Recognition of a helical TPR surface by a designed minibinder

An arginine projects from a helix of the TPR repeat-containing protein from Chthoniobacter flavus, beside a patch of nonpolar side chains. It offers a partner two kinds of chemistry: a positive tip that can pair with an acid, and a hydrocarbon stem that can lie against an aliphatic group. Here an 88-residue minibinder is mutated against this site. All structures are computed, and every statement about binding rests on a prediction rather than a measurement.

Target sequence: MRPVTVHDMLEVARHHHRAGRLAEAEQLYRQILALQPRHAEALHLLGVLAHQVGRNDLATDWIQQSIAIDANNMAAYSSLAQVKCAQGLLEDAAITLRQAAQKCPASAEIYGNLGVILLHQKHFEEAILALRRAIHLNPDFADAFSNLGAALAQTGNLNEALGAYRRAIALKPNFAEAHNNFGNALRELGELAGC

Starting binder: DDDDDDSSVNKKKLKKKFKKKYKKKIKEKLGSDDDDDVDEVLDEVVPLFFSYLGDNVNPDKDLTKKEERAVDILINVLVNEFKAKKKQ

A model of the two together, with the target as the first chain:
């Protein structure tokens, strides 16, 4: 039996984490960090785990340490923004994603996530711009089309919202959220037409 | 195995119903006399109308006023997209 490596420990921890065995995953991430205190991925995943159990203060601290060690890990920026969003710190989440976009301006996922945060802030025109950038970078980004539809609906552009939702449904036919939002937008537009 | 058959039958029945009711309106909006263009628009309208109703579509029942407005809206949207596609 060969010696267990930090890589082996990480793979086992990730398996526990995906299976929802959070205590087992946490123990292994902490053991990795005892051996390698600057292990960026273990810090990131421990932060994700902390967020899952409601310890957003620890999540923020560990994910920020991970980003300080590896500033090119876009998943860590997305995780940090998600934690900040859960704390109601939407502007901080947007700042985090804008920093990530400066480092990786071709990432459709960063702009898509920024669009979601801007939607939560009710900054609908900015959300439209971010989501259109995401779609330009990845024309098959079904989630970005669905969120664009939501932003357009909020600005009263219900016809354009229907078009965006239709594109999301075309890309992902079983996209339950896009179908629900499409139906709601269609009902709302129908109510306006009936007046 | 028959779920696809039932859904396909309902969509086919609904398409026939919509074609009978809306063909003239679609042709006027398109500026086209081509029945194939009407079919192309309705092939998009019918599946999207299921999103409005969810899974409880009865193609034998008359449309409510709200449902008629929804179909009118869908026709307007898809006719405009069809015309925009032809310009490309």
């Amino acid at each position: 039996m060969r010696p267990v490596t930090v890589h082996d420990m990480l793979e086992v921890a990730r398996h526990h984490h995906r299976a929802g065995r959070l205590a087992e995953a946490e123990q292994l991430y902490r053991q990795i960090l005892a051996l390698q205190p600057r292990h960026a991925e273990a810090l990131h995943l421990l932060g994700v785990l902390a967020h899952q159990v409601g310890r957003n203060d620890l999540a923020t601290d560990w994910i920020q340490q991970s980003i300080a060690i590896d500033a090119n890990n876009m998943a860590a920026y997305s995780s940090l923004a998600q934690v900040k969003c859960a704390q109601g710190l939407l502007e901080d989440a947007a700042i985090t994603l804008r920093q990530a976009a400066q480092k990786c301006p071709a990432s459709a996922e960063i702009y898509g996530n920024l669009g979601v945060i801007l939607l939560h802030q009710k900054h609908f025109e900015e959300a439209i711009l971010a989501l259109r950038r995401a779609i330009h970078l990845n024309p098959d980004f079904a989630d970005a089309f669905s969120n664009l539809g939501a932003a357009l609906a909020q600005t009263g552009n219900l016809n354009e919202a229907l078009g965006a939702y239709r594109r999301a449904i075309a890309l992902k036919p079983n996209f339950a959220e896009a179908h629900n939002n499409f139906g709601n937008a269609l009902r709302e537009l129908g109510e306006l037409a009936g007046c | 195995d028959d779920d696809d058959d039932d859904s396909s039958v309902n969509k086919k029945k609904l398409k026939k119903k919509f074609k009978k009711k809306y063909k003239k309106k679609i042709k006027e909006k398109l500026g086209s006399d081509d029945d194939d263009d009407v079919d192309e628009v309705l092939d998009e309208v019918v599946p999207l109308f299921f999103s409005y109703l969810g899974d409880n579509v009865n193609p034998d029942k008359d449309l409510t006023k709200k449902e008629e407005r929804a179909v009118d809206i869908l026709i307007n949207v898809l006719v405009n997209e069809f015309k925009a596609k032809k310009k490309q």

The arginine is R166. All target residues discussed are numbered above 150, and lower numbers belong to the binder. At the start, E44 on the binder's second helix and E81 on its third form salt bridges with R166, while L48 and L78 rest against it. L48, Y52, A70, I73 and L74 cover the patch formed by target F182, L186 and L189. S51 hydrogen-bonds to H179, and R69 to the backbone of G190. Each mutant is made from, and compared with, the best design so far, called the incumbent.

The first mutant combines L74I and E81D on the third helix, and predicted binding is stronger. Isoleucine keeps the leucine's contacts with F182 and L186. Aspartate, one methylene shorter than glutamate, retains the salt bridge to R166 and adds one to R167. The extra pairing may explain the gain, although neither mutation is tested alone. Both are carried forward.

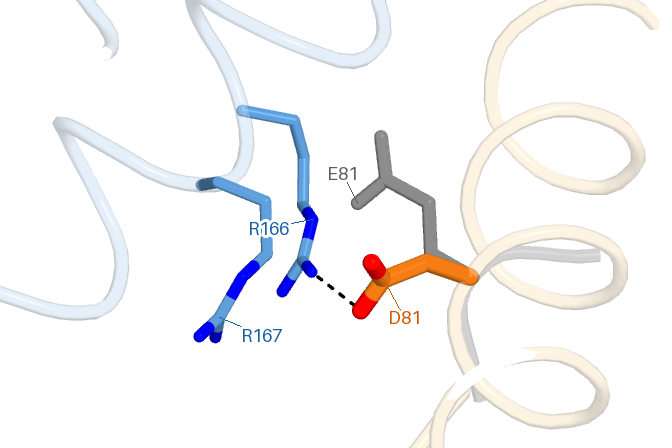
E81D beside target R166 and R167, with the old side chain in gray, the new one in orange and target residues in blue. Here and below, any dashes link polar atoms that lie close in one sampled model; the text goes by what most predictions agree on, which may be fewer bonds.

With Y52F and R69Y, computed binding goes down sharply. In the incumbent, Y52 on the second helix lies against L186 and R187 and makes a backbone hydrogen bond to R187, while R69 only grazes G190, A193 and G194. The mutant cannot be placed reliably on the target. Loss of the tyrosine hydroxyl could matter, as could the exchange of a flexible cation for a ring.

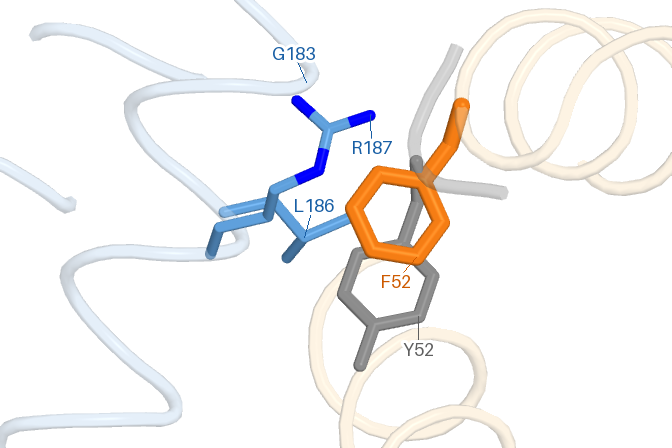
Y52F with target G183, L186 and R187.

L48K together with L78N comes out far behind in the prediction. L48 had touched R166, I169 and F182, and L78 had touched R166. No dependable complex emerges, but a lysine beside an arginine and a polar amide in place of a packing group both seem poor matches.

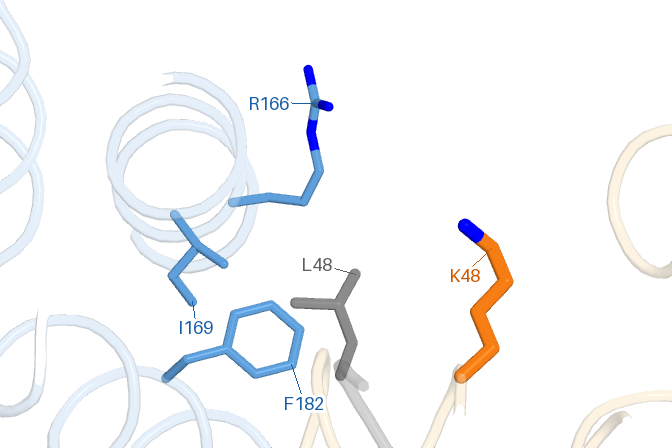
L48K near target R166, I169 and F182.

The pair Y52V and K66Y is predicted to weaken binding greatly. Valine lacks the broad ring that covered L186 and R187, and tyrosine cannot reproduce the salt bridge from K66, on the third helix, to target E191. Either loss might be responsible, and the mutant's position is too uncertain to distinguish them.

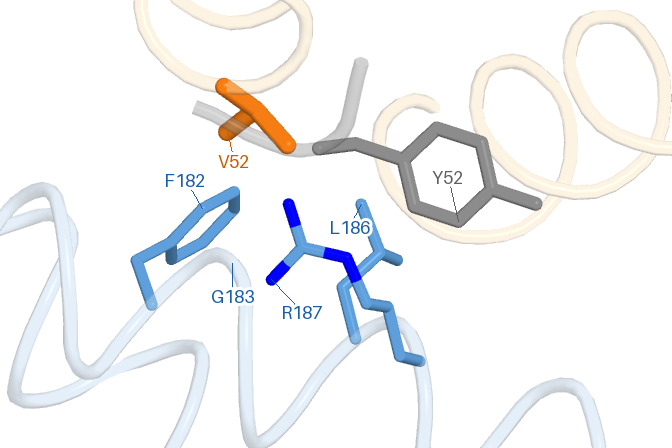
Y52V with target F182, G183, L186 and R187.

E44D and L48A, both on the second helix, make predicted binding much weaker. E44 had paired with R166, and L48 had reached across R166, I169 and F182. Shorter side chains may fall short of these partners, though there is no trustworthy model of the new contacts.

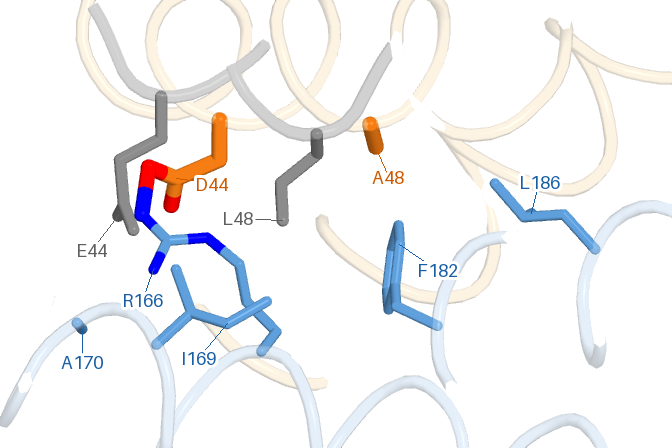
E44D and L48A with target R166, I169, A170, F182 and L186.

The single mutation L78M is predicted to be strongly deleterious. The leucine's only steady partner was R166, yet with methionine the binder has no well-defined placement. Because both residues are nonpolar, the result suggests that leucine's branched shape matters here, although that contact hardly explains so large an effect.

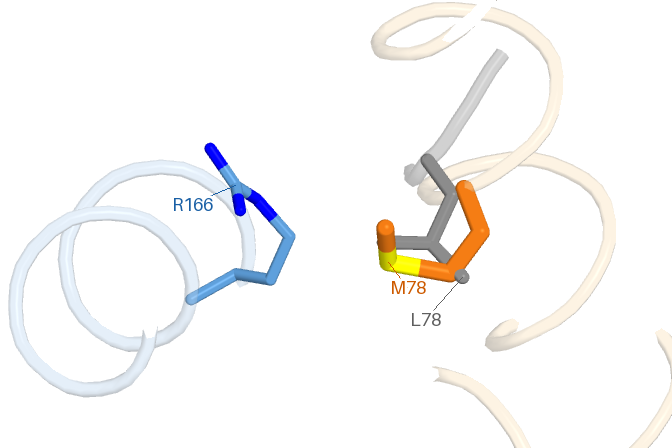
L78M beside target R166.

L48W, also made alone, sends computed binding far down. An indole is much larger than the leucine that fitted among R166, I169 and F182, and no credible bound arrangement is found. Together with the lysine and alanine mutants, this points to a need for a nonpolar group of moderate size.

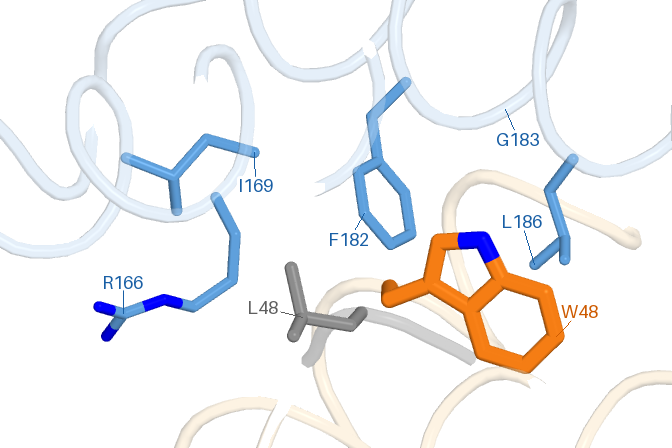
L48W with target R166, I169, F182, G183 and L186.

When L48A is paired with R69S, predicted binding is again much weaker. The incumbent's R69 touches the target only lightly, so suspicion falls on the loss of L48's packing against R166, I169 and F182. The complex is poorly defined, however, and the serine may contribute.

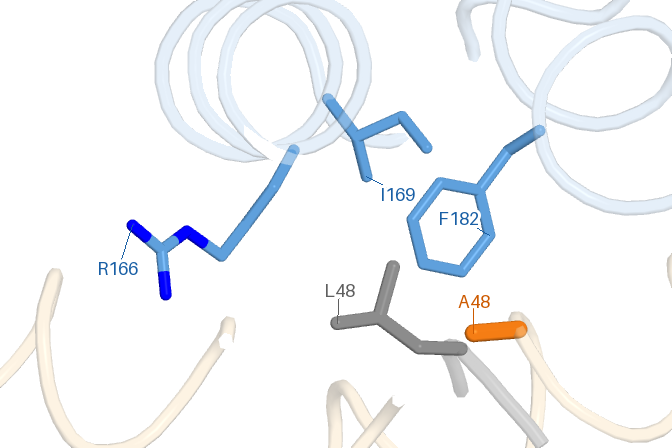
L48A near target R166, I169 and F182.

A mutant carrying L78V and D81I falls well behind in the prediction. Both positions had leaned on R166, and D81 had formed salt bridges with R166 and R167. With no secure placement to inspect, a reasonable inference is that removing the charge and shortening the leucine leaves these arginines poorly matched.

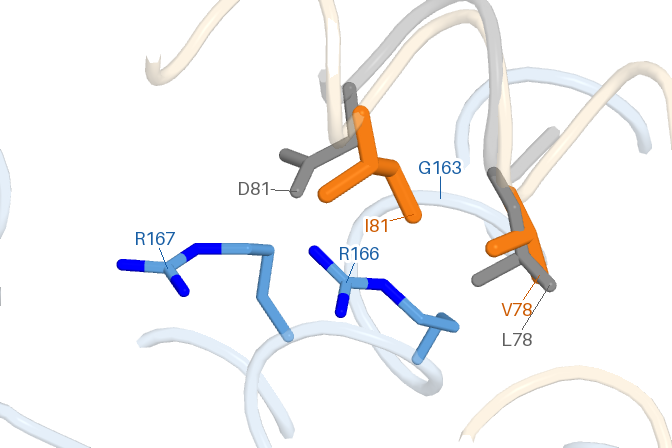
L78V and D81I with target G163, R166 and R167.

V77L, on the third helix, is predicted to strengthen binding. Valine touched L162 and R166; leucine keeps both and also reaches G163 and F182. Its additional carbon appears to fill space between the arginine and the aromatic ring. The new incumbent carries L74I, V77L and E81D.

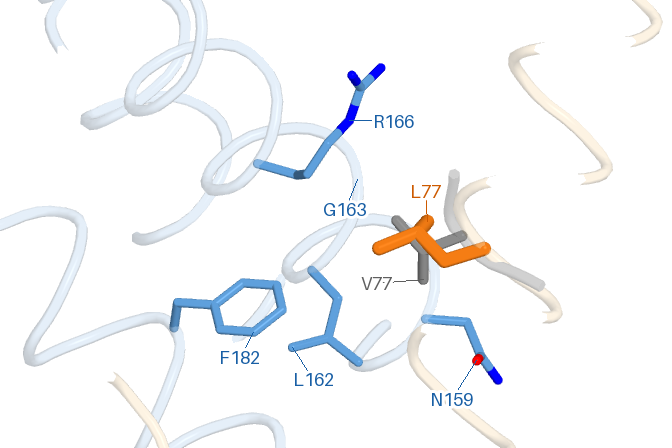
V77L with target N159, L162, G163, R166 and F182.

Combining L77V with L78I gives weaker predicted binding. The restored valine gives up G163 and F182, while I78 still meets R166 as the leucine did. Elsewhere, E44 loses its packing against R166. The reversal at position 77 could account for the decline, leaving the effect of isoleucine unknown.

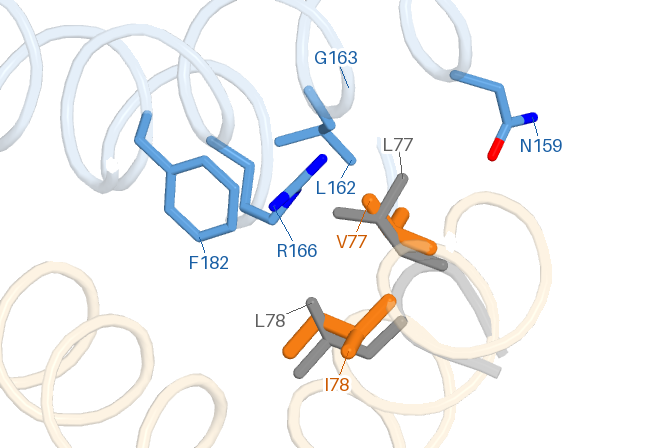
L77V and L78I with target N159, L162, G163, R166 and F182.

P47A with L48F lowers computed binding steeply. P47, on the second helix, only brushed H179, whereas L48 sat against R166, I169 and F182. The new contacts cannot be read with confidence. A phenyl ring may be too bulky or too flat for this spot, in keeping with the tryptophan result, but P47A cannot be excluded.

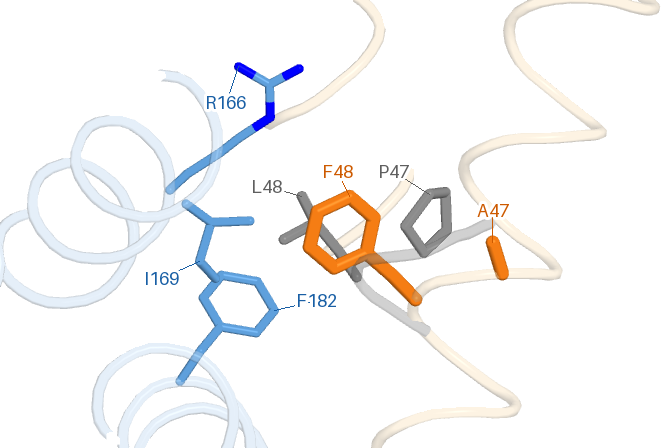
P47A and L48F with target R166, I169 and F182.

The mutations I73M and I74W are together predicted to be highly deleterious. On the third helix, I73 had covered L186 and L189, and I74 had covered F182 and L186. The binder no longer settles convincingly on the target, perhaps because a longer chain and a large ring disrupt a close fit between helices.

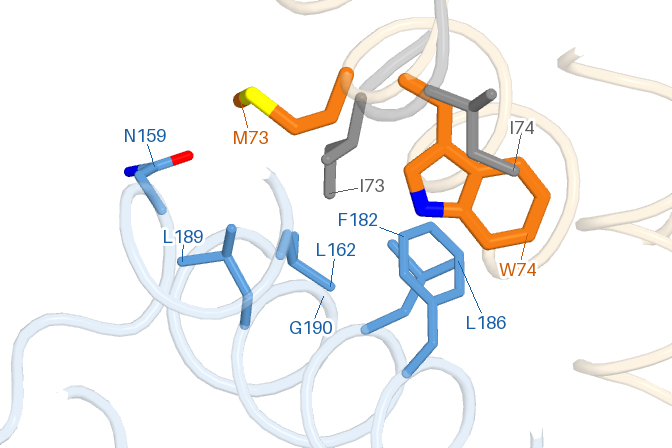
I73M and I74W with target N159, L162, F182, L186, L189 and G190.

P47V with F50M comes out ahead in the prediction. Valine, like proline, only skims H179, and neither residue at position 50 has a steady target partner. Meanwhile L48 loses contact with I169, and L77 with G163, so the contacts do not explain the gain. Replacing proline restores a backbone NH and might regularize the second helix, but the two mutations are not separated. Both join the incumbent.

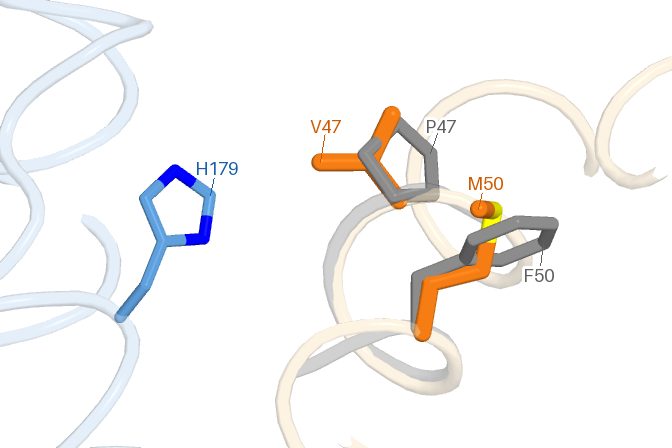
P47V and F50M with target H179.

For L77R with L78K, predicted binding is far weaker. L77 had nestled against L162, R166 and F182, with L78 also on R166. No reliable complex results, plausibly because two positive side chains now face a positive arginine and its nonpolar neighbors.

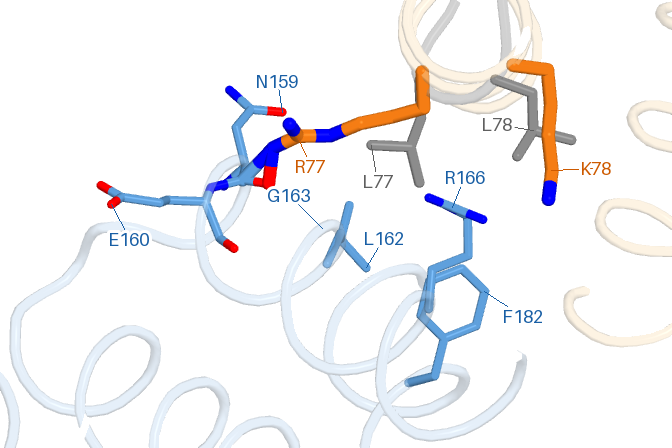
L77R and L78K with target N159, E160, L162, G163, R166 and F182.

S8K with V46A is predicted to be neutral. These positions, on the first and second helices, make no persistent target contact before or after mutation, which is consistent with the lack of change. The incumbent stands.

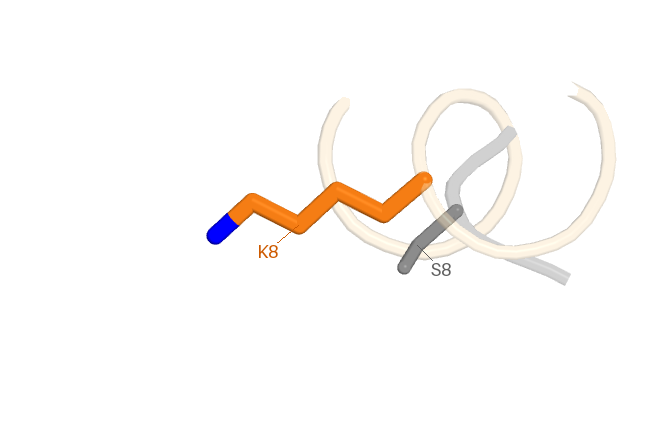
S8K on the binder, with no target residue near enough to be drawn.

The best design overall carries P47V, F50M, L74I, V77L and E81D. Its predicted binding is much stronger than that of the starting binder, and its interface is modelled with confidence.

Final binder: DDDDDDSSVNKKKLKKKFKKKYKKKIKEKLGSDDDDDVDEVLDEVVVLFMSYLGDNVNPDKDLTKKEERAVDIIINLLVNDFKAKKKQ

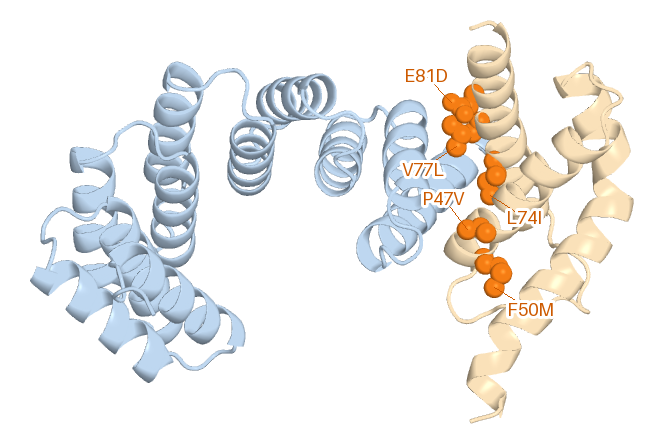
The final complex, with the target in pale blue, the binder in pale orange and side chains that differ from the start as orange spheres.

The predictions favor a binder that serves both parts of target R166, with acids at positions 44 and 81 for its charge and leucines at 48, 77 and 78 packed around it. In the final model D81 pairs only with R166, so its earlier bridge to R167 seems dispensable. The leucines have the most direct support, since single mutations place leucine ahead of tryptophan at 48, valine at 77 and methionine at 78.

Over F182, L186 and L189, the favored design uses compact aliphatic residues, A70, I73 and I74, alongside the ring of Y52. Polar contacts complete the interface, with S51 on H179, K66 on E191 and R69 on the backbone of G190, though none is tested alone. Valine at 47 and methionine at 50 are favored as a pair despite having little contact with the target. Allowing for the ambiguity of paired mutations, the predictions argue against replacing Y52, removing the acid at 81, introducing aromatic bulk at 48 or 74, and trading the leucines around R166 for small, polar or positively charged side chains.